The starting design is an antibody Fv set against an actinomycete protein of the antibiotic biosynthesis monooxygenase family.

Target: MRRRVVDEEEMPVVVFVNKLILTGSPEELEAAYAEVAEFMLTQPGLVRFQFVRSLEHPEVYFNIAEWEDKESLDRSLADPEFHARVSRVFPLIKGDPHVTTVIQRGAPAQV

Starting design: VH: QVQLQQPGAELVKPGASVKLSCKASGYISEFDRIHWVKQRPGHGLEWIGEISPSSGITNYNEKIQKKATLTADKSSSTAFMQLSSLTSEDSAVYYCARENFFEYLDVWGAGTTVTVSS VL: DILLTQSPAILSVSPGERVSFSCRASQSIYRQLHWYQQRTNGSPRLLIKYASQLDSGIPSRFSGSGSGTDFTLSINSVESEDIANYYCQQFLALPVTFGSGTKLEIK

Modelled complex:
Amino acid sequence: MRRRVVDEEEMPVVVFVNKLILTGSPEELEAAYAEVAEFMLTQPGLVRFQFVRSLEHPEVYFNIAEWEDKESLDRSLADPEFHARVSRVFPLIKGDPHVTTVIQRGAPAQV
Amino acid sequence: QVQLQQPGAELVKPGASVKLSCKASGYISEFDRIHWVKQRPGHGLEWIGEISPSSGITNYNEKIQKKATLTADKSSSTAFMQLSSLTSEDSAVYYCARENFFEYLDVWGAGTTVTVSS
Amino acid sequence: DILLTQSPAILSVSPGERVSFSCRASQSIYRQLHWYQQRTNGSPRLLIKYASQLDSGIPSRFSGSGSGTDFTLSINSVESEDIANYYCQQFLALPVTFGSGTKLEIK
């Protein structure tokens, strides 16, 4: 039986993980976040993202975003357009952002 | 519990340059940015620019004559602003302030008073 | 640039009075307006973030309201330690801009 682990050269350098606790309207948050995501999708170095909501705790959201490297993330976070868009999100949430490295990645052998 | 430490005063001659320091004590997040704000005697607050100490990325106030160059040293948790070609118009108090990830200035230094003597 | 207009330039009140500070933006800035206090010979101190959110450690006599273009900082019972200049600041767009300030005096 052979197991396939994605080698380090194919893994994203950094993963941005932010836990958001909603303090406002979920509809307003999701709309404001969509505008942030629209900007981020144009940014060099973004691999993919998921903006997800806890099934059990509907006030809890996560943004999970994979970036090719730390420099690409830093450049996008420093962009004035990011500031303008994300500033509409921040009054609606309490956040806990982390930039992380990938320790292990995998996929089932029979994908 | 972050504090920003600035030297109290700098006396400089017209035409010279000065490098102002802003040393953070306590934890500085990789998301934090250091802003620089000018206040002339009897005047309000004027934004100069910002720097991310973790990345070195800067943004400057494009609406004023650029006299400032912002740098940072991660190993010493210190941000710097170099002011060049000084004139009497540059005599002011210069504050540094920490912007957190949520984009507000929650910690301010005591300011450095720069006096450009004629 | 987003211009912030503060009025009046000077407020002169008696201890215990309610006072309100006005800040008007030249265009909508949603809730992206912060308030700072600066005492004589002091550095600015954050009071209110995002128009209405009181910063940690700020006395509850301070409050903020507004959105869009019109914003208000209020002190419901002025104390002598509140003698200061008060500045509004927007962070929606670069350059960051501050209002010209309102000085609070005790008569």

Residues are numbered sequentially along each chain, with binder residues marked VH or VL. Every structure and binding outcome here is a computer prediction, not a measurement.

The VH loops lie over the target's strand residues F16, P97 and V99 and the neighboring helical residues K70, D74 and L77. The VL loops follow the target from P80 to P91 and reach across to E28. CDR-H3 sits between them, beside the target's H83 and F90.

## Leucine at VH 33

What does VH R33->L do in CDR-H1? Predicted binding is much weaker. The arginine donates a hydrogen bond to the backbone of the target's L77, and with leucine the complex cannot be placed reliably. A shorter, nonpolar side chain has no way to make that bond, which may explain the loss.

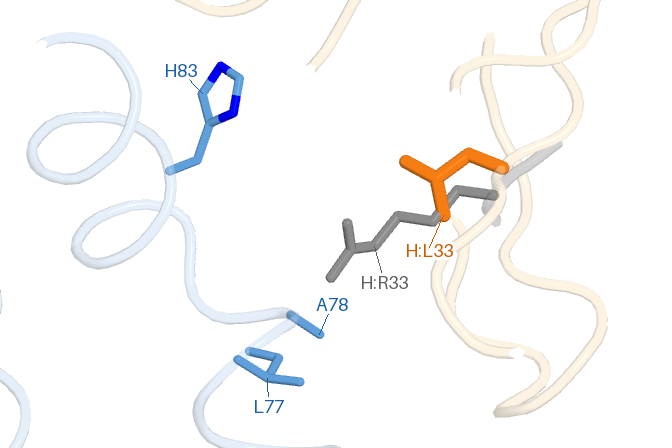
VH R33->L near the target's L77, A78 and H83, with the old side chain gray, the new one orange and target residues blue. Throughout, dashed lines are the polar contacts of just the one model drawn; the text goes by what most predictions agree on, which may be fewer bonds.

## Tryptophan at VH 30

How does VH E30->W, in the same loop, compare with the start? It is predicted to be neutral and is not kept. The glutamate forms a salt bridge with the target's K70 and touches V99. Tryptophan gives up the salt bridge but rests against both residues, while VH F31 loses contact with the target's H98. The new packing may roughly offset those losses.

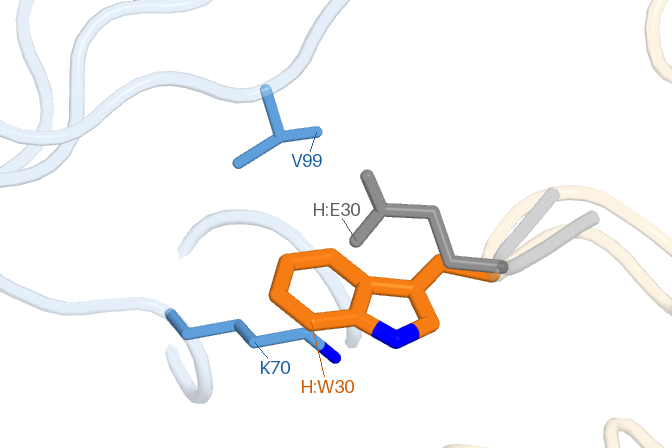
VH E30->W beside the target's K70 and V99.

## Aspartate at VL 50

What follows from VL Y50->D in CDR-L2? The design ranks far lower. The tyrosine lies against the target's F90 and P91, and the aspartate version has no dependable binding arrangement. A small, charged group is probably a poor replacement for a ring on this nonpolar surface.

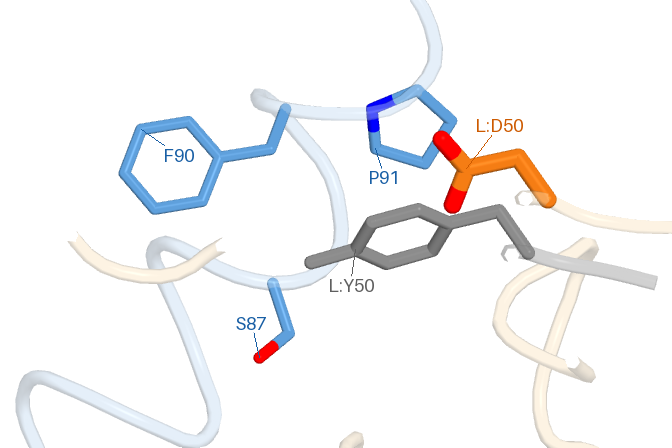
VL Y50->D with the target's S87, F90 and P91.

## Aspartate at VH 33

How does the charge reversal VH R33->D fare? Predicted affinity is far lower. The bond to the target's L77 backbone disappears, and aspartate finds no lasting partner. VH I57, VL L92 and VL L94 also lose their contacts with the target's D74, A84 and P80, respectively. A carboxylate cannot donate a hydrogen bond to a backbone carbonyl, and the wider losses suggest that the arginine helps seat the whole Fv.

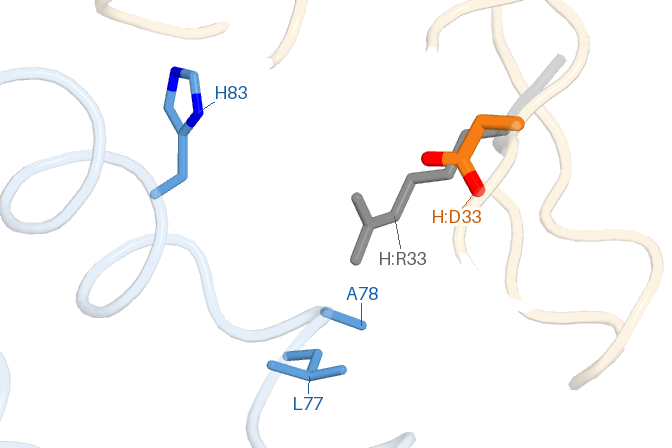
VH R33->D near the target's L77, A78 and H83.

## Histidine at VH 33

What about VH R33->H? This is a much poorer predicted binder, and its position on the target is uncertain. Histidine can donate a hydrogen bond, but it is shorter than arginine and mostly uncharged, so it plausibly cannot take over the link to the target's L77 backbone.

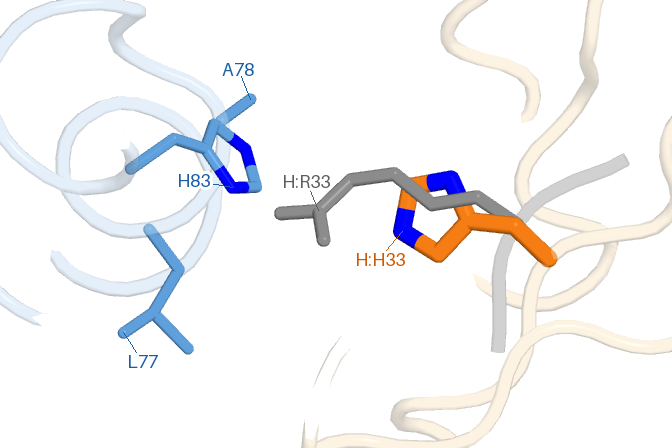
VH R33->H alongside the target's L77, A78 and H83.

## Tyrosine at VH 31

What does one added hydroxyl, VH F31->Y, do in CDR-H1? The change is predicted to be strongly deleterious. The phenylalanine nestles among the target's F16, L77, P97, H98 and V99, whereas the tyrosine design settles into no reliable complex. This largely hydrophobic site may have neither room nor a bonding partner for the hydroxyl.

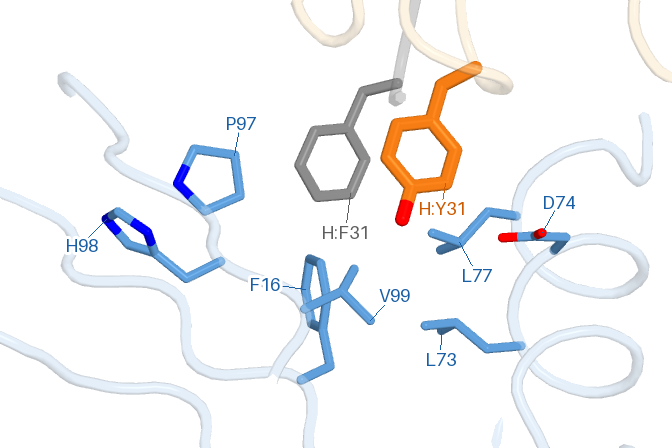
VH F31->Y among the target's F16, L73, D74, L77, P97, H98 and V99.

## Valine at VH 101

How does VH F101->V in CDR-H3 turn out? Predicted binding is far weaker. The phenylalanine ring meets the target's F16, F90 and P97; with valine, the prediction cannot say where the Fv sits. Valine is also hydrophobic, so the likely problem is too little size and reach to span those rings.

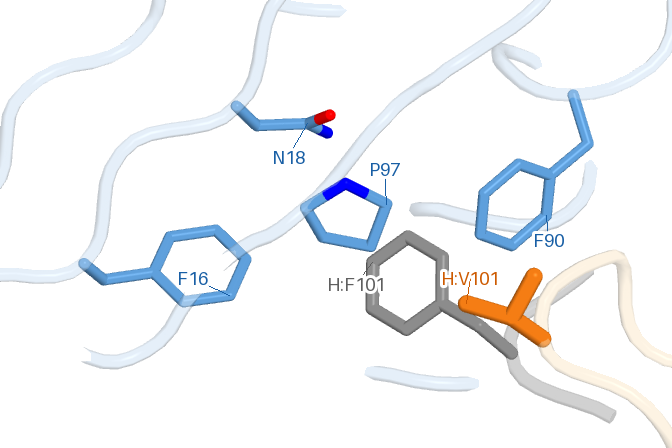
VH F101->V with the target's F16, N18, F90 and P97.

## Lysine at VH 33

What happens with VH R33->K, which keeps the positive charge? It ranks lower, though the drop is smaller than for the other replacements here. Lysine loses the bond to the target's L77 and makes no persistent contact of its own. New hydrogen bonds, from VL Q32 to the target's S87 and from the VL F91 backbone to its H83, do not make up the difference. Charge may help, but arginine's long reach and flat guanidinium group appear to matter too.

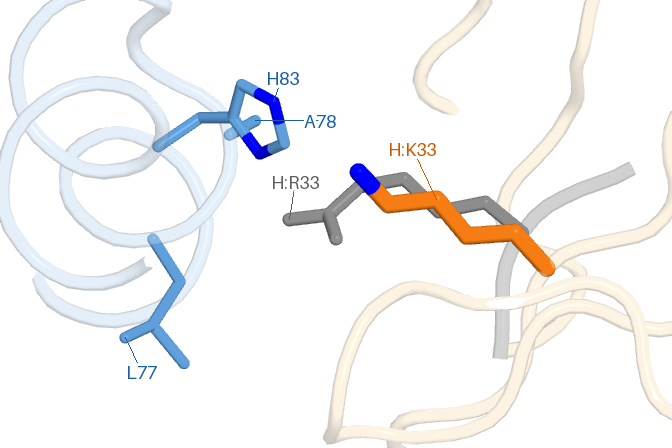
VH R33->K near the target's L77, A78 and H83.

## Tryptophan at VL 92

What is the effect of VL L92->W in CDR-L3? Predicted affinity is lower. Leucine touches the target's A84, while tryptophan lies against S87 and R88 and bonds to H83 through its backbone. VH F102 and VL R31 also gain contacts, but VH I57 leaves the target's D74 and VL L94 leaves its P80. The bulky ring seems to shift the Fv, at a cost the new contacts do not repay.

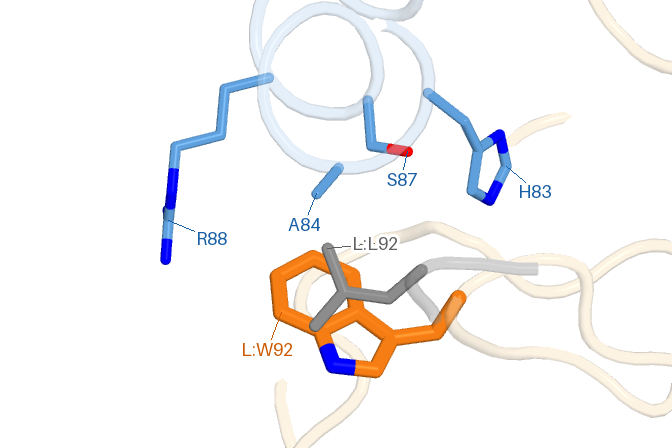
VL L92->W beside the target's H83, A84, S87 and R88.

## Valine at VH 102

How does VH F102->V in CDR-H3 compare? Predicted binding is about the same, so the start remains the running best. Phenylalanine contacts the target's F90 and G95; valine keeps F90 and meets H83 and V86 instead. Nearby, VH F101 gains the target's F82, and the hydrogen bond to its H83 passes from VH E103 to the VL F91 backbone. The interface appears able to rearrange around a smaller hydrophobic residue here.

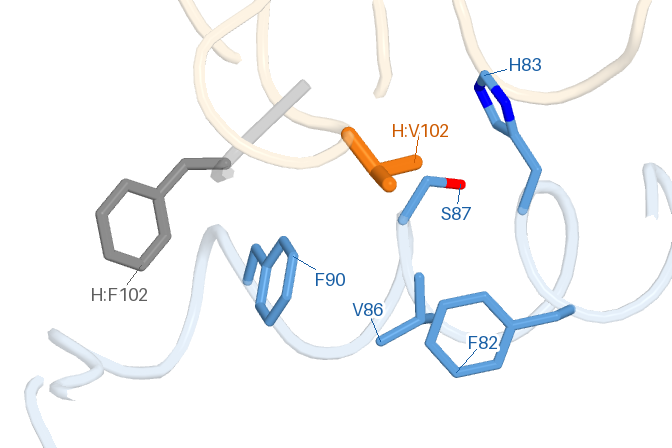
VH F102->V, with the old binder superimposed on the new pose, near the target's F82, H83, V86, S87 and F90.

## Aspartate at VH 54

What does VH S54->D do in CDR-H2? Predicted binding is stronger, and this design becomes the running best. Serine only grazes the target's K70, while aspartate forms a salt bridge with it, replacing the one from VH E30. VL F91 also comes against the target's H83 and bonds to it through its backbone. Position 54 may be the better place from which to pair with K70, even though the target's like-charged D74 is close.

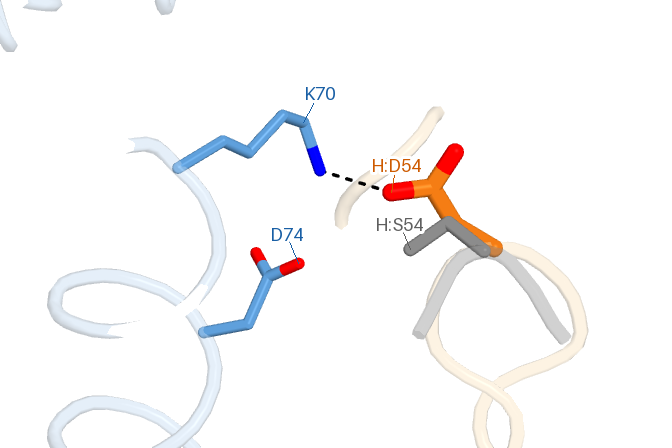
VH S54->D beside the target's K70 and D74.

## Asparagine at VH 101

With VH D54 in place, how does VH F101->N fare? It is a poorer predicted binder than the running best. Asparagine loses the target's F16 and only brushes F90 and P97. VH F102 moves from the target's G95 toward L77 and F82, and VH E103 lets go of H83. As with valine, a smaller side chain probably leaves the aromatic patch underfilled.

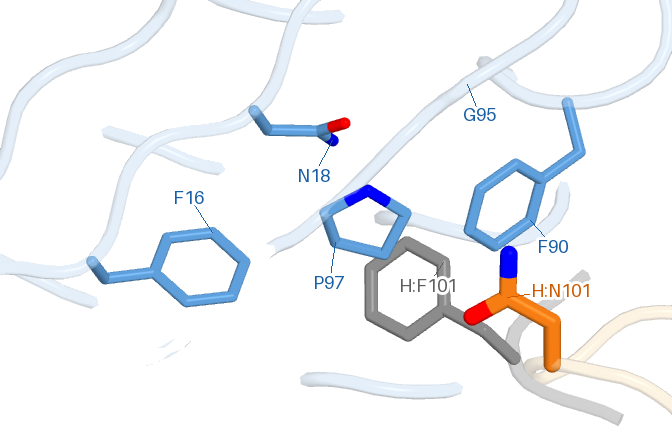
VH F101->N with the target's F16, N18, F90, G95 and P97.

## Aspartate at VL 50, with VH D54

What does VL Y50->D do on this background? It is again predicted to be strongly deleterious. Aspartate still touches the target's P91 but loses F90, and CDR-H3 loosens: VH F101 parts from the target's F16, and VH E103 from its H83. The tyrosine may both cover F90 and support the neighboring loop.

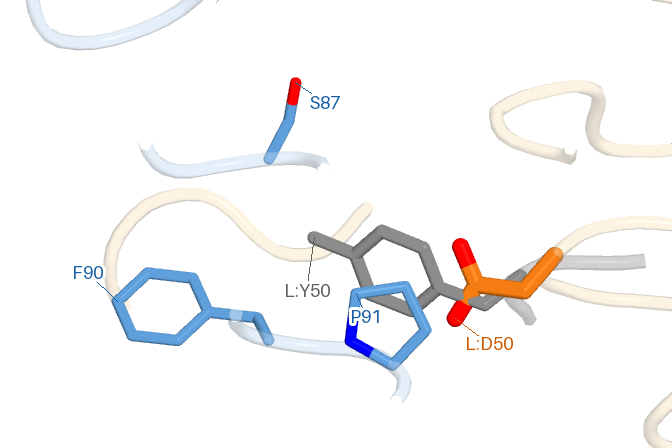
VL Y50->D on the VH D54 background, near the target's S87, F90 and P91.

## Lysine at VL 31

How does VL R31->K in CDR-L1 compare with the running best? Predicted affinity is essentially unchanged, and arginine stays. Its salt bridge with the target's E28 vanishes, and lysine holds no consistent contact in its place. That pair probably contributes little, as is common for salt bridges exposed to water.

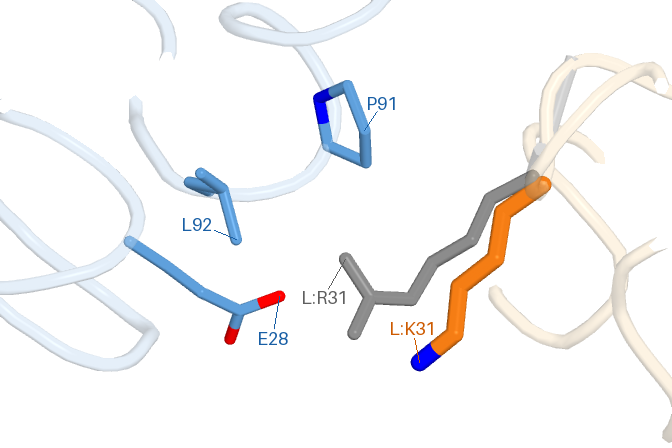
VL R31->K near the target's E28, P91 and L92.

## Glutamine at VH 103

What comes of VH E103->Q in CDR-H3? The change is predicted to be beneficial and joins VH D54 in the running best. Glutamate hydrogen-bonds to the target's H83 and lies against H83 and F90. Glutamine keeps that packing, adds S87 and bonds to the H83 backbone. VH E99 now hydrogen-bonds to the target's H83, and VL Q32 reaches its R88. The amide can donate to a backbone carbonyl as the carboxylate cannot, and it may also be easier to bury beside F90.

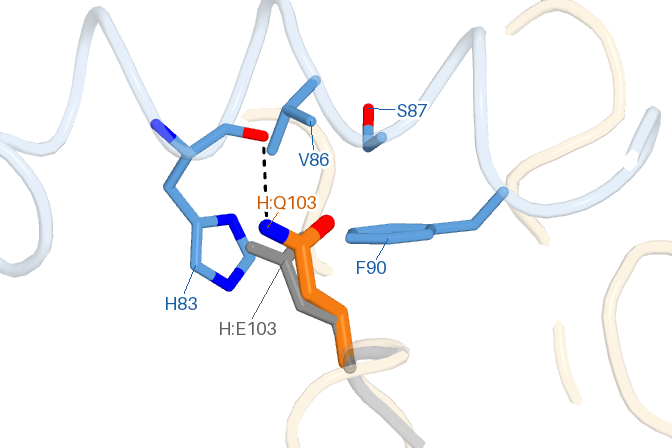
VH E103->Q among the target's H83, V86, S87 and F90.

## Arginine at VH 30

What does VH E30->R do to this running best? The design ranks lower. Both side chains touch the target's V99, but arginine brings a positive charge close to its K70. VL Q32 gains a hydrogen bond to the target's S87, evidently not enough to compensate. Since uncharged tryptophan is tolerated here in the starting design, repulsion is a likelier cause than bulk or the missing glutamate.

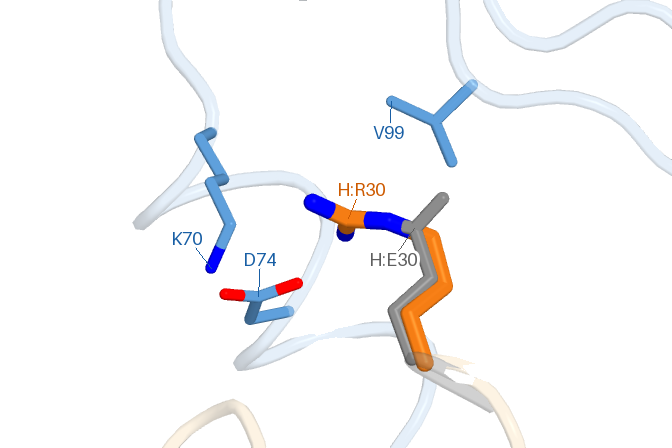
VH E30->R near the target's K70, D74 and V99.

## The resulting design

The best design overall carries VH S54->D + VH E103->Q. It is a far better predicted binder than the start, and its interface is modelled with confidence.

Final design: VH: QVQLQQPGAELVKPGASVKLSCKASGYISEFDRIHWVKQRPGHGLEWIGEISPDSGITNYNEKIQKKATLTADKSSSTAFMQLSSLTSEDSAVYYCARENFFQYLDVWGAGTTVTVSS VL: DILLTQSPAILSVSPGERVSFSCRASQSIYRQLHWYQQRTNGSPRLLIKYASQLDSGIPSRFSGSGSGTDFTLSINSVESEDIANYYCQQFLALPVTFGSGTKLEIK

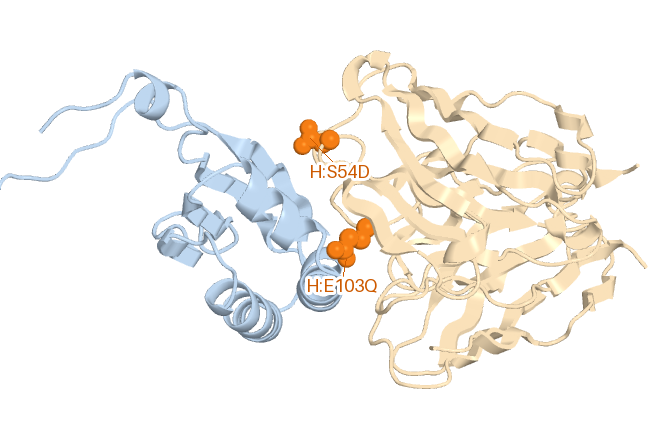
The whole final complex, with the target pale blue, the binder pale orange and the side chains that differ from the start as orange spheres.

## What this target wants

The predictions favor aromatic cover for the target's hydrophobic surface around F16, L77, F90, P91 and P97: phenylalanine at VH 31 and VH 101, and tyrosine at VL 50. They also favor arginine at VH 33 for the target's L77 backbone, glutamine at VH 103 for its H83 backbone, and aspartate at VH 54 opposite its K70.

There is some freedom elsewhere. Valine at VH 102, tryptophan at VH 30 and lysine at VL 31 each leave predicted binding about the same, so not every ring or salt bridge in the interface is needed.

The predictions argue against replacing VH R33, even with lysine, adding a hydroxyl at VH 31, shrinking VH 101 or putting a small acid at VL 50. They also disfavor tryptophan's bulk at VL 92 and a positive charge at VH 30, next to the target's K70.